Binding a Rhodobacterales thioesterase with a nanobody

The target is a thioesterase from Rhodobacterales: MRTYVQTWHCDEMGHMNVRHYLGMFDDAAFVLIAMIGHVTDDTYGWADVQHTLRYLQETPRGTAIVVTSELVKLGGKSMTVLHRMTDAATGDVLAEAETVTVYFDLKARKAAPIPDHFREALQAL

The starting nanobody, numbered sequentially along its chain: EVQLVESGGGLVQAGESLRLSCAASGSSISNYPAGWYRQPPGKQREGVAAIVNGGNSGYAESVKGRFAISKANAKNTVYLQMNSLRPEDTAVYYCKVFRGSLSYWGQGTQVTVSS

All structures and binding outcomes here come from prediction, not measurement.

The first step mutates the binder's Ala50 to Val and Gly58 to Asp in CDR2, and Ser103 to Thr in CDR3. The original residues graze the target at Ala34 and Met35, Val31 and Met35, and Asp42, respectively. For this trio, predicted binding is much lower. No reliable pose emerges. Crowding of the target's hydrophobic helix face is possible, but no single mutation can be blamed. The starting design remains the template, the best design so far, on which each step builds.

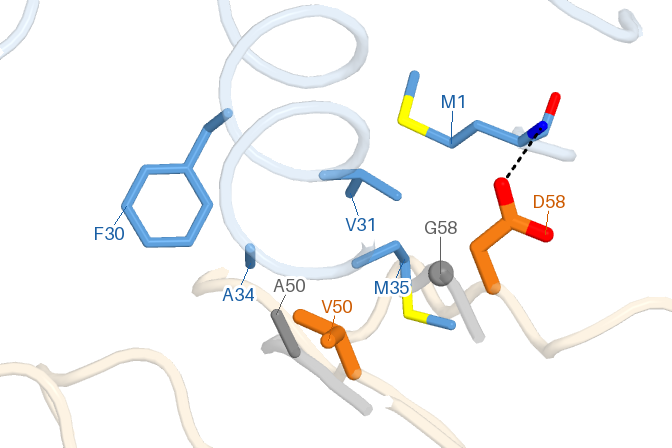
Ala50 to Val and Gly58 to Asp near target Val31, Ala34 and Met35, with old side chains gray, new ones orange and target residues blue. In every panel, a dashed line is a polar contact in that particular model; only those that persist from model to model count as bonds in the text.

Next come Asn56 to Lys, Phe98 to Lys and Ser103 to Ile. Asn56 rests on target Met1 and hydrogen-bonds to Thr3 and Asp27, Phe98 lies against target Phe30, and Ser103 skims target Asp42. When these enter the binder, predicted affinity falls steeply. The complex cannot be placed with confidence; long, charged lysines probably substitute poorly for a compact amide and an aromatic ring.

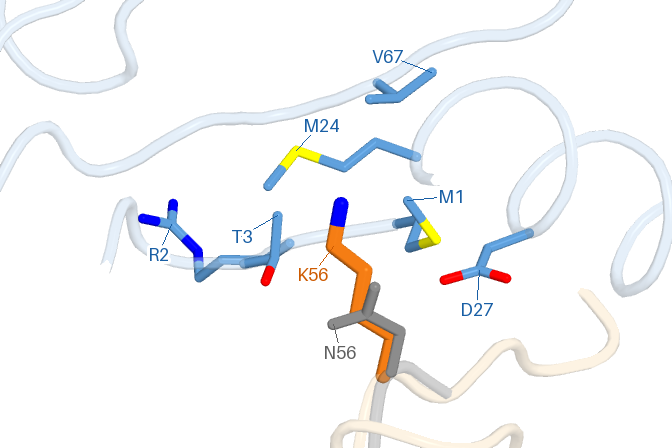
Asn56 to Lys, overlaid on the template's pose, near target Met1, Thr3 and Asp27.

The third step combines Val52 to Leu, Gly58 to Leu and Ser103 to Arg. Val52, in CDR2, sits against target Asp27 and Phe30, while the other two make the light contacts already described. Placed in the template, they shift predicted binding very unfavorably. The pose is uncertain, and the leucines may be too large to fit against the helix.

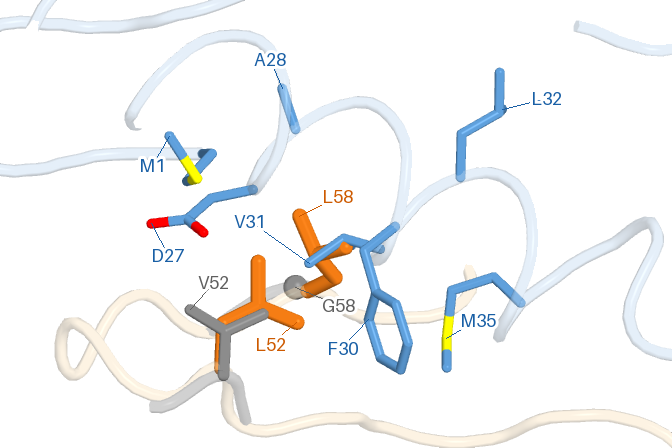
Val52 to Leu and Gly58 to Leu, overlaid on the template's pose, near target Asp27, Phe30 and Val31.

Lys96 to Glu reverses the charge of a CDR3 residue that brushes target His38 and Val39. The model suggests that this greatly hinders recognition. No dependable pose results. Repulsion is a plausible cause, since the target's Asp42 lies in the same region.

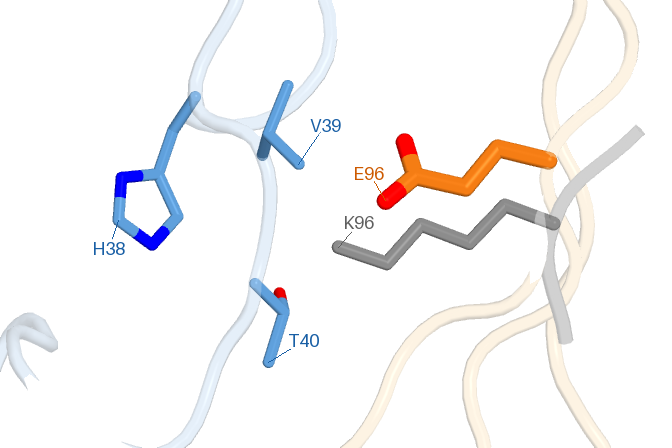
Lys96 to Glu near target His38, Val39 and Thr40.

Ser57 to His and Gly58 to Glu alter CDR2 neighbors that lightly touch target Val31, with Ser57 also near Met1 and Gly58 near Met35. The pair is evaluated for binding, and the prediction is strongly unfavorable. The model finds no convincing arrangement, perhaps because bulky polar groups are forced against a nonpolar surface.

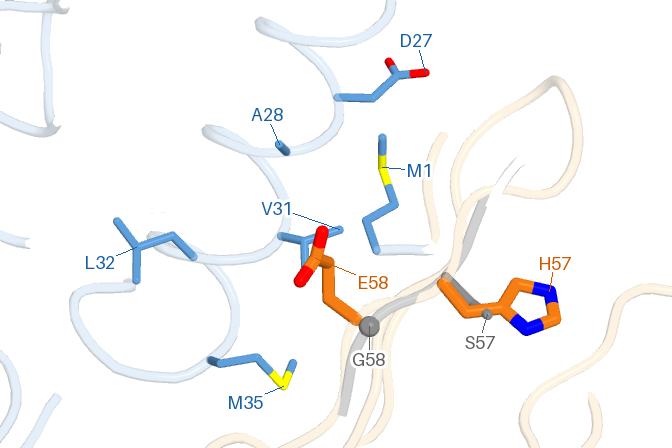
Ser57 to His and Gly58 to Glu, overlaid on the template's pose, near target Met1, Val31 and Met35.

Pro33 to Thr replaces a CDR1 ring that rests on target Phe30. The binder carrying it underperforms the template in predicted binding. Its pose is unreliable. Proline offers both a nonpolar face and a rigid backbone, and threonine probably supplies neither as well.

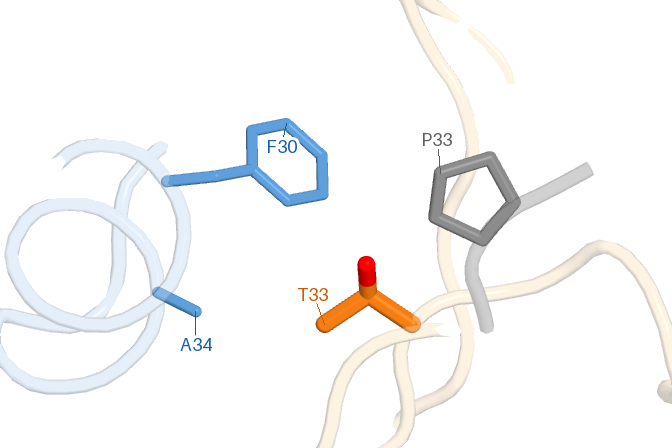
Pro33 to Thr near target Phe30 and Ala34.

The seventh step makes Phe98 to Trp and Ser103 to Gly, at the residues meeting target Phe30 and Asp42, respectively. For this pair, predicted binding is much higher. Trp98 covers target Ala34 as well as Phe30, Gly103 has no lasting contact, and the binder's framework residues Arg45 and Trp105 settle against target His38. The broader indole ring plausibly buries more hydrophobic surface, though the glycine may contribute. Both mutations join the template.

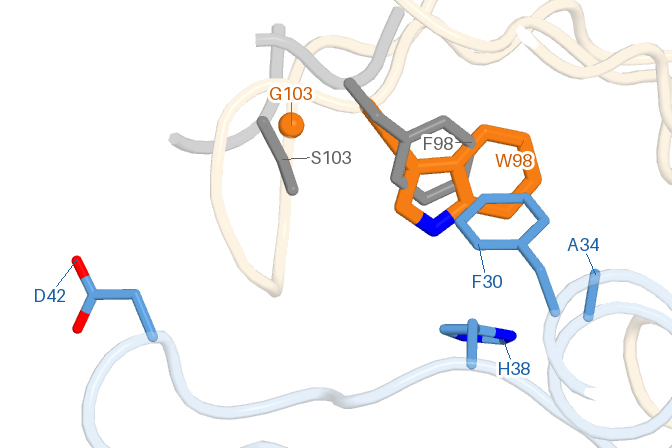
Phe98 to Trp and Ser103 to Gly near target Phe30, Ala34, His38 and Asp42.

Pro33 to Arg and Gly58 to Asp follow, where the proline lies on target Phe30 and the glycine grazes Val31. With these in the binder, predicted affinity drops sharply. No trustworthy pose remains. Each brings a charge to a hydrophobic patch, and either could be responsible.

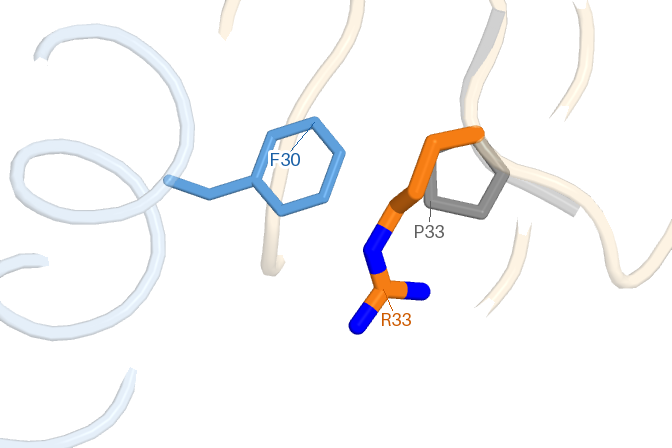
Pro33 to Arg, overlaid on the template's pose, near target Phe30.

Gly58 to Met changes only that glycine beside target Val31. In the template, it moves computed binding far in the unfavorable direction. The pose is again uncertain. Because even a flexible, nonpolar side chain fares badly, the position probably lacks room or needs glycine's backbone freedom.

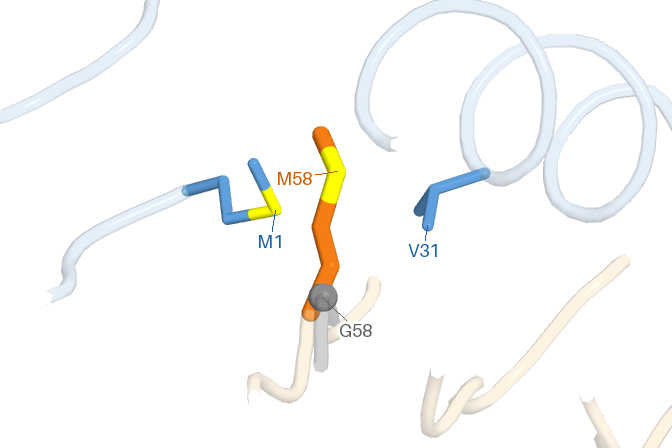
Gly58 to Met near target Met1 and Val31.

Gly54 to Ser adds a hydroxyl at a CDR2 position with no persistent target contact. The model suggests that it enhances recognition. Ser54 hydrogen-bonds to target Asp27, and the binder's framework Tyr37 gains a hydrogen bond to the backbone of target Gly37. A short donor seems well matched to the carboxylate, and the serine is carried forward.

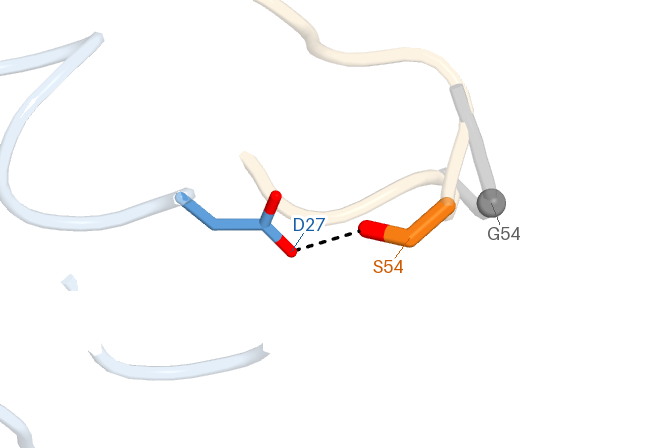
Gly54 to Ser near target Asp27.

The next step pairs Pro33 to Ala, at the contact with target Phe30, with Ser101 to Ala, at a CDR3 residue skimming target Asp42. The computed verdict on binding is strongly unfavorable. Ala33 hardly reaches Phe30, and Ala101 only brushes target Thr40 and Asp42. The binder's Tyr37 loses target Gly37 and His38, and its Leu102 leaves Asp42. Reduced cover of Phe30 would fit the earlier proline replacements, although the two mutations are not separated.

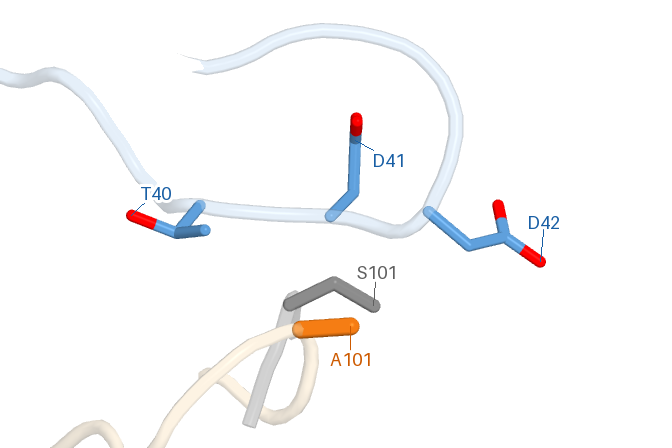
Ser101 to Ala near target Thr40, Asp41 and Asp42, with the template overlaid on the new pose.

Ala50 to Phe and Tyr59 to Arg affect residues in light contact with target Val31 and Met35, the alanine also with Ala34. This variant falls far short of the template in predicted binding. Phe50 presses on all three, Arg59 grazes only Met35, and the binder's Ser101 meets target Asp41, but its Tyr37 and Leu102 lose the same contacts as in the previous step. The ring may wedge the binder out of position, so added local packing need not help.

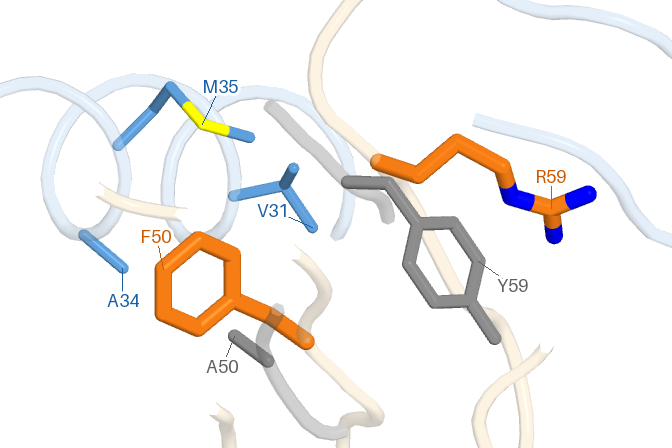
Ala50 to Phe and Tyr59 to Arg near target Val31, Ala34 and Met35.

Val52 to Gly removes the side chain lying against target Asp27 and Phe30. For this mutation, predicted binding is far lower. Gly52 scarcely touches either, and the binder's Leu102 loses target Asp42. The backbones of binder Asn53 and Ser54 now hydrogen-bond to Asp27, and binder Ala50 meets target Val31, but these gains apparently cannot replace valine's fit.

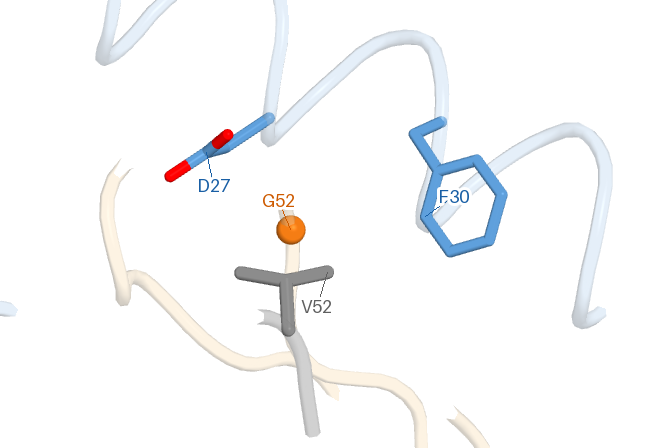
Val52 to Gly near target Asp27 and Phe30.

Ser54 to Glu and Leu102 to Ser change the hydrogen-bond donor to target Asp27 and a CDR3 residue resting on target Asp42. When both go in, predicted affinity falls markedly. Ser102 hydrogen-bonds to Asp42, but Glu54 makes no stable contact. The binder's Asn56 stops packing against Asp27, and its Tyr37 keeps only packing on target Gly37 in place of its Gly37 hydrogen bond and His38 contact. Repulsion between Glu54 and Asp27 is a likely contributor.

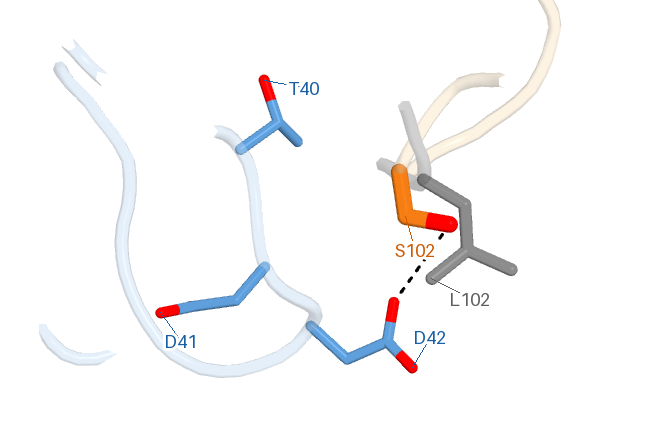
Leu102 to Ser near target Thr40, Asp41 and Asp42.

Tyr59 to Pro alters a CDR2 residue that skims target Val31 and Met35. Placed in the template, it shifts predicted binding strongly for the worse. Pro59 retains a faint contact with Met35. So small a contact change does not explain the result; the tyrosine may support the binder's own structure.

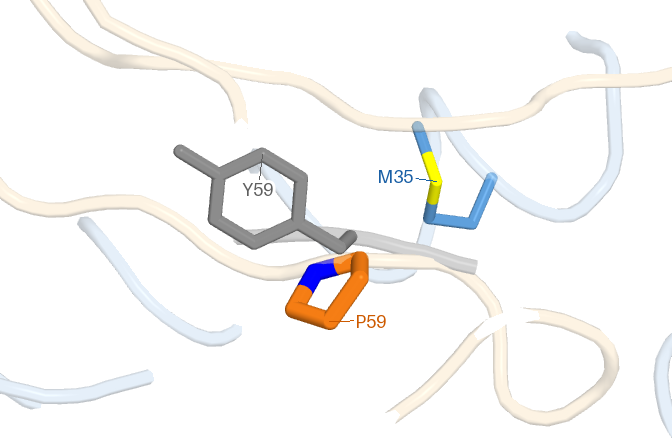
Tyr59 to Pro near target Met35.

Lys96 to Thr removes the positive charge that grazes target His38. The model suggests that recognition suffers greatly. Thr96 just reaches target Val39. The binder's Tyr37 moves its hydrogen bond from the backbone of target Gly37 to that of His38 and packs against Gly37 and Val39, while binder Asn56 and Trp105 lose packing on Asp27 and His38, respectively. Together with the glutamate result, this suggests that lysine's charge or reach matters.

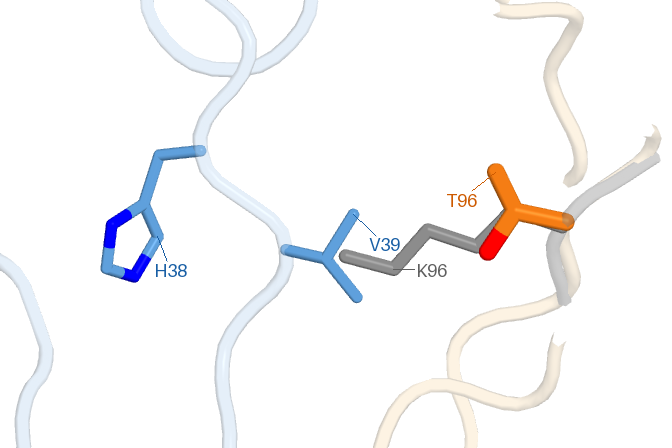
Lys96 to Thr near target His38 and Val39.

Asn56 to Asp, Gly58 to Tyr and Leu102 to Ala come next. Asn56 lies against target Met1, Thr3 and Asp27, hydrogen-bonding to the latter two; Gly58 brushes Val31 and Met35, and Leu102 rests on Asp42. Their predicted effect on binding is very unfavorable. No credible pose is found. Asp56 would face Asp27 with a like charge, though filling position 58 might suffice to explain the loss.

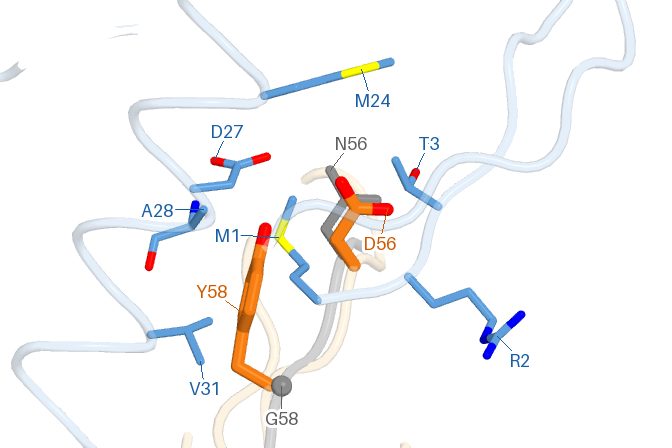
Asn56 to Asp and Gly58 to Tyr, overlaid on the template's pose, near target Thr3, Asp27 and Val31.

Val52 to His puts an imidazole where valine meets target Asp27 and Phe30. This binder trails the template badly in predicted binding. His52 keeps both contacts and hydrogen-bonds to Asp27, and binder Ala50 gains target Phe30. The contacts do not account for the loss, but with leucine and glycine also in poorer variants, valine's size and shape appear important.

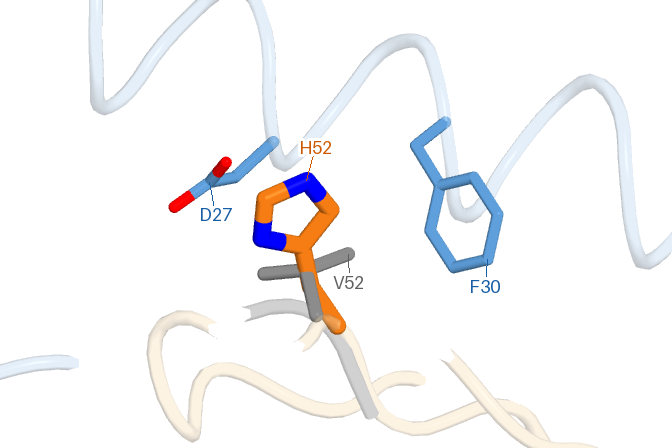
Val52 to His near target Asp27 and Phe30.

Another step makes Ser101 to Asp, Leu102 to Asp and Gly103 to Arg in CDR3. Ser101 grazes target Asp42, Leu102 lies on it, and Gly103 has no lasting contact. For this set, predicted binding is higher. Asp101 rests on target Leu106 and forms a salt bridge with Arg109, Asp102 makes no stable contact, and Arg103 lies against target Asp42 and hydrogen-bonds to the backbone of Tyr44. The binder's Lys96 now pairs with Asp42, its Gln44 hydrogen-bonds to target His38, and its Arg45 meets Val39. Binder Tyr37 and Trp105 give up His38, and Tyr37 its bond to Gly37. Charge complementarity probably outweighs these losses, though no mutation earns individual credit. Arg103 also appeared in the third step, so its company seems to matter. All three are kept.

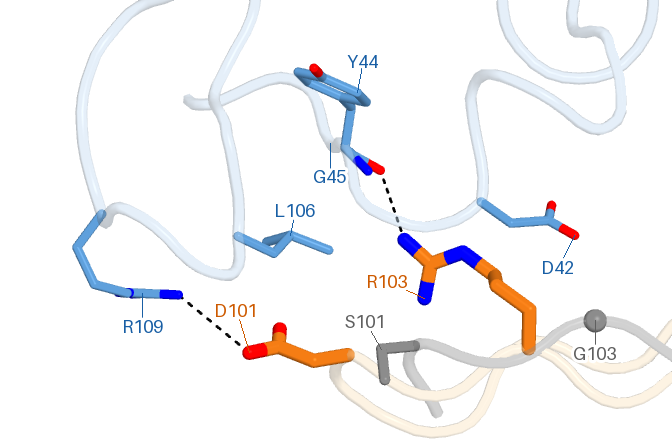
Ser101 to Asp and Gly103 to Arg near target Asp42, Tyr44, Leu106 and Arg109.

The best design overall carries Ser54, Trp98, Asp101, Asp102 and Arg103, with a confidently modelled interface and predicted binding far above the start: EVQLVESGGGLVQAGESLRLSCAASGSSISNYPAGWYRQPPGKQREGVAAIVNSGNSGYAESVKGRFAISKANAKNTVYLQMNSLRPEDTAVYYCKVWRGDDRYWGQGTQVTVSS

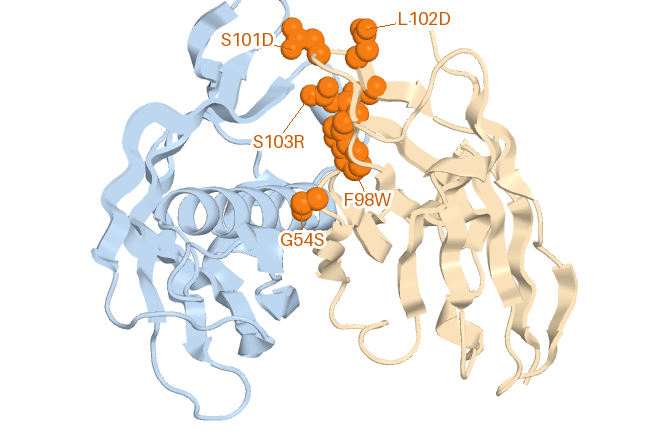
The final complex, with the target pale blue, the binder pale orange and side chains that differ from the start as orange spheres.

The predictions favor a binder that covers target Phe30 and Ala34 with closely fitted nonpolar groups: Pro33, Val52 and the broad ring of Trp98. Target Asp27 suits small neutral donors, the binder's Ser54 and Asn56, the latter also bonding to target Thr3. Target Asp42 suits the positive Lys96 and Arg103, while target Arg109 pairs with Asp101. The framework completes the site, with Tyr37 bonding to the backbone of target Ala34, Gln44 to His38, and Arg45 and Trp105 lying against Val39.

The predictions disfavor any side chain tried at binder position 58, replacement of Pro33, Val52, Tyr59 or Lys96, and, less certainly, extra bulk at position 50 or acidic groups facing target Asp27.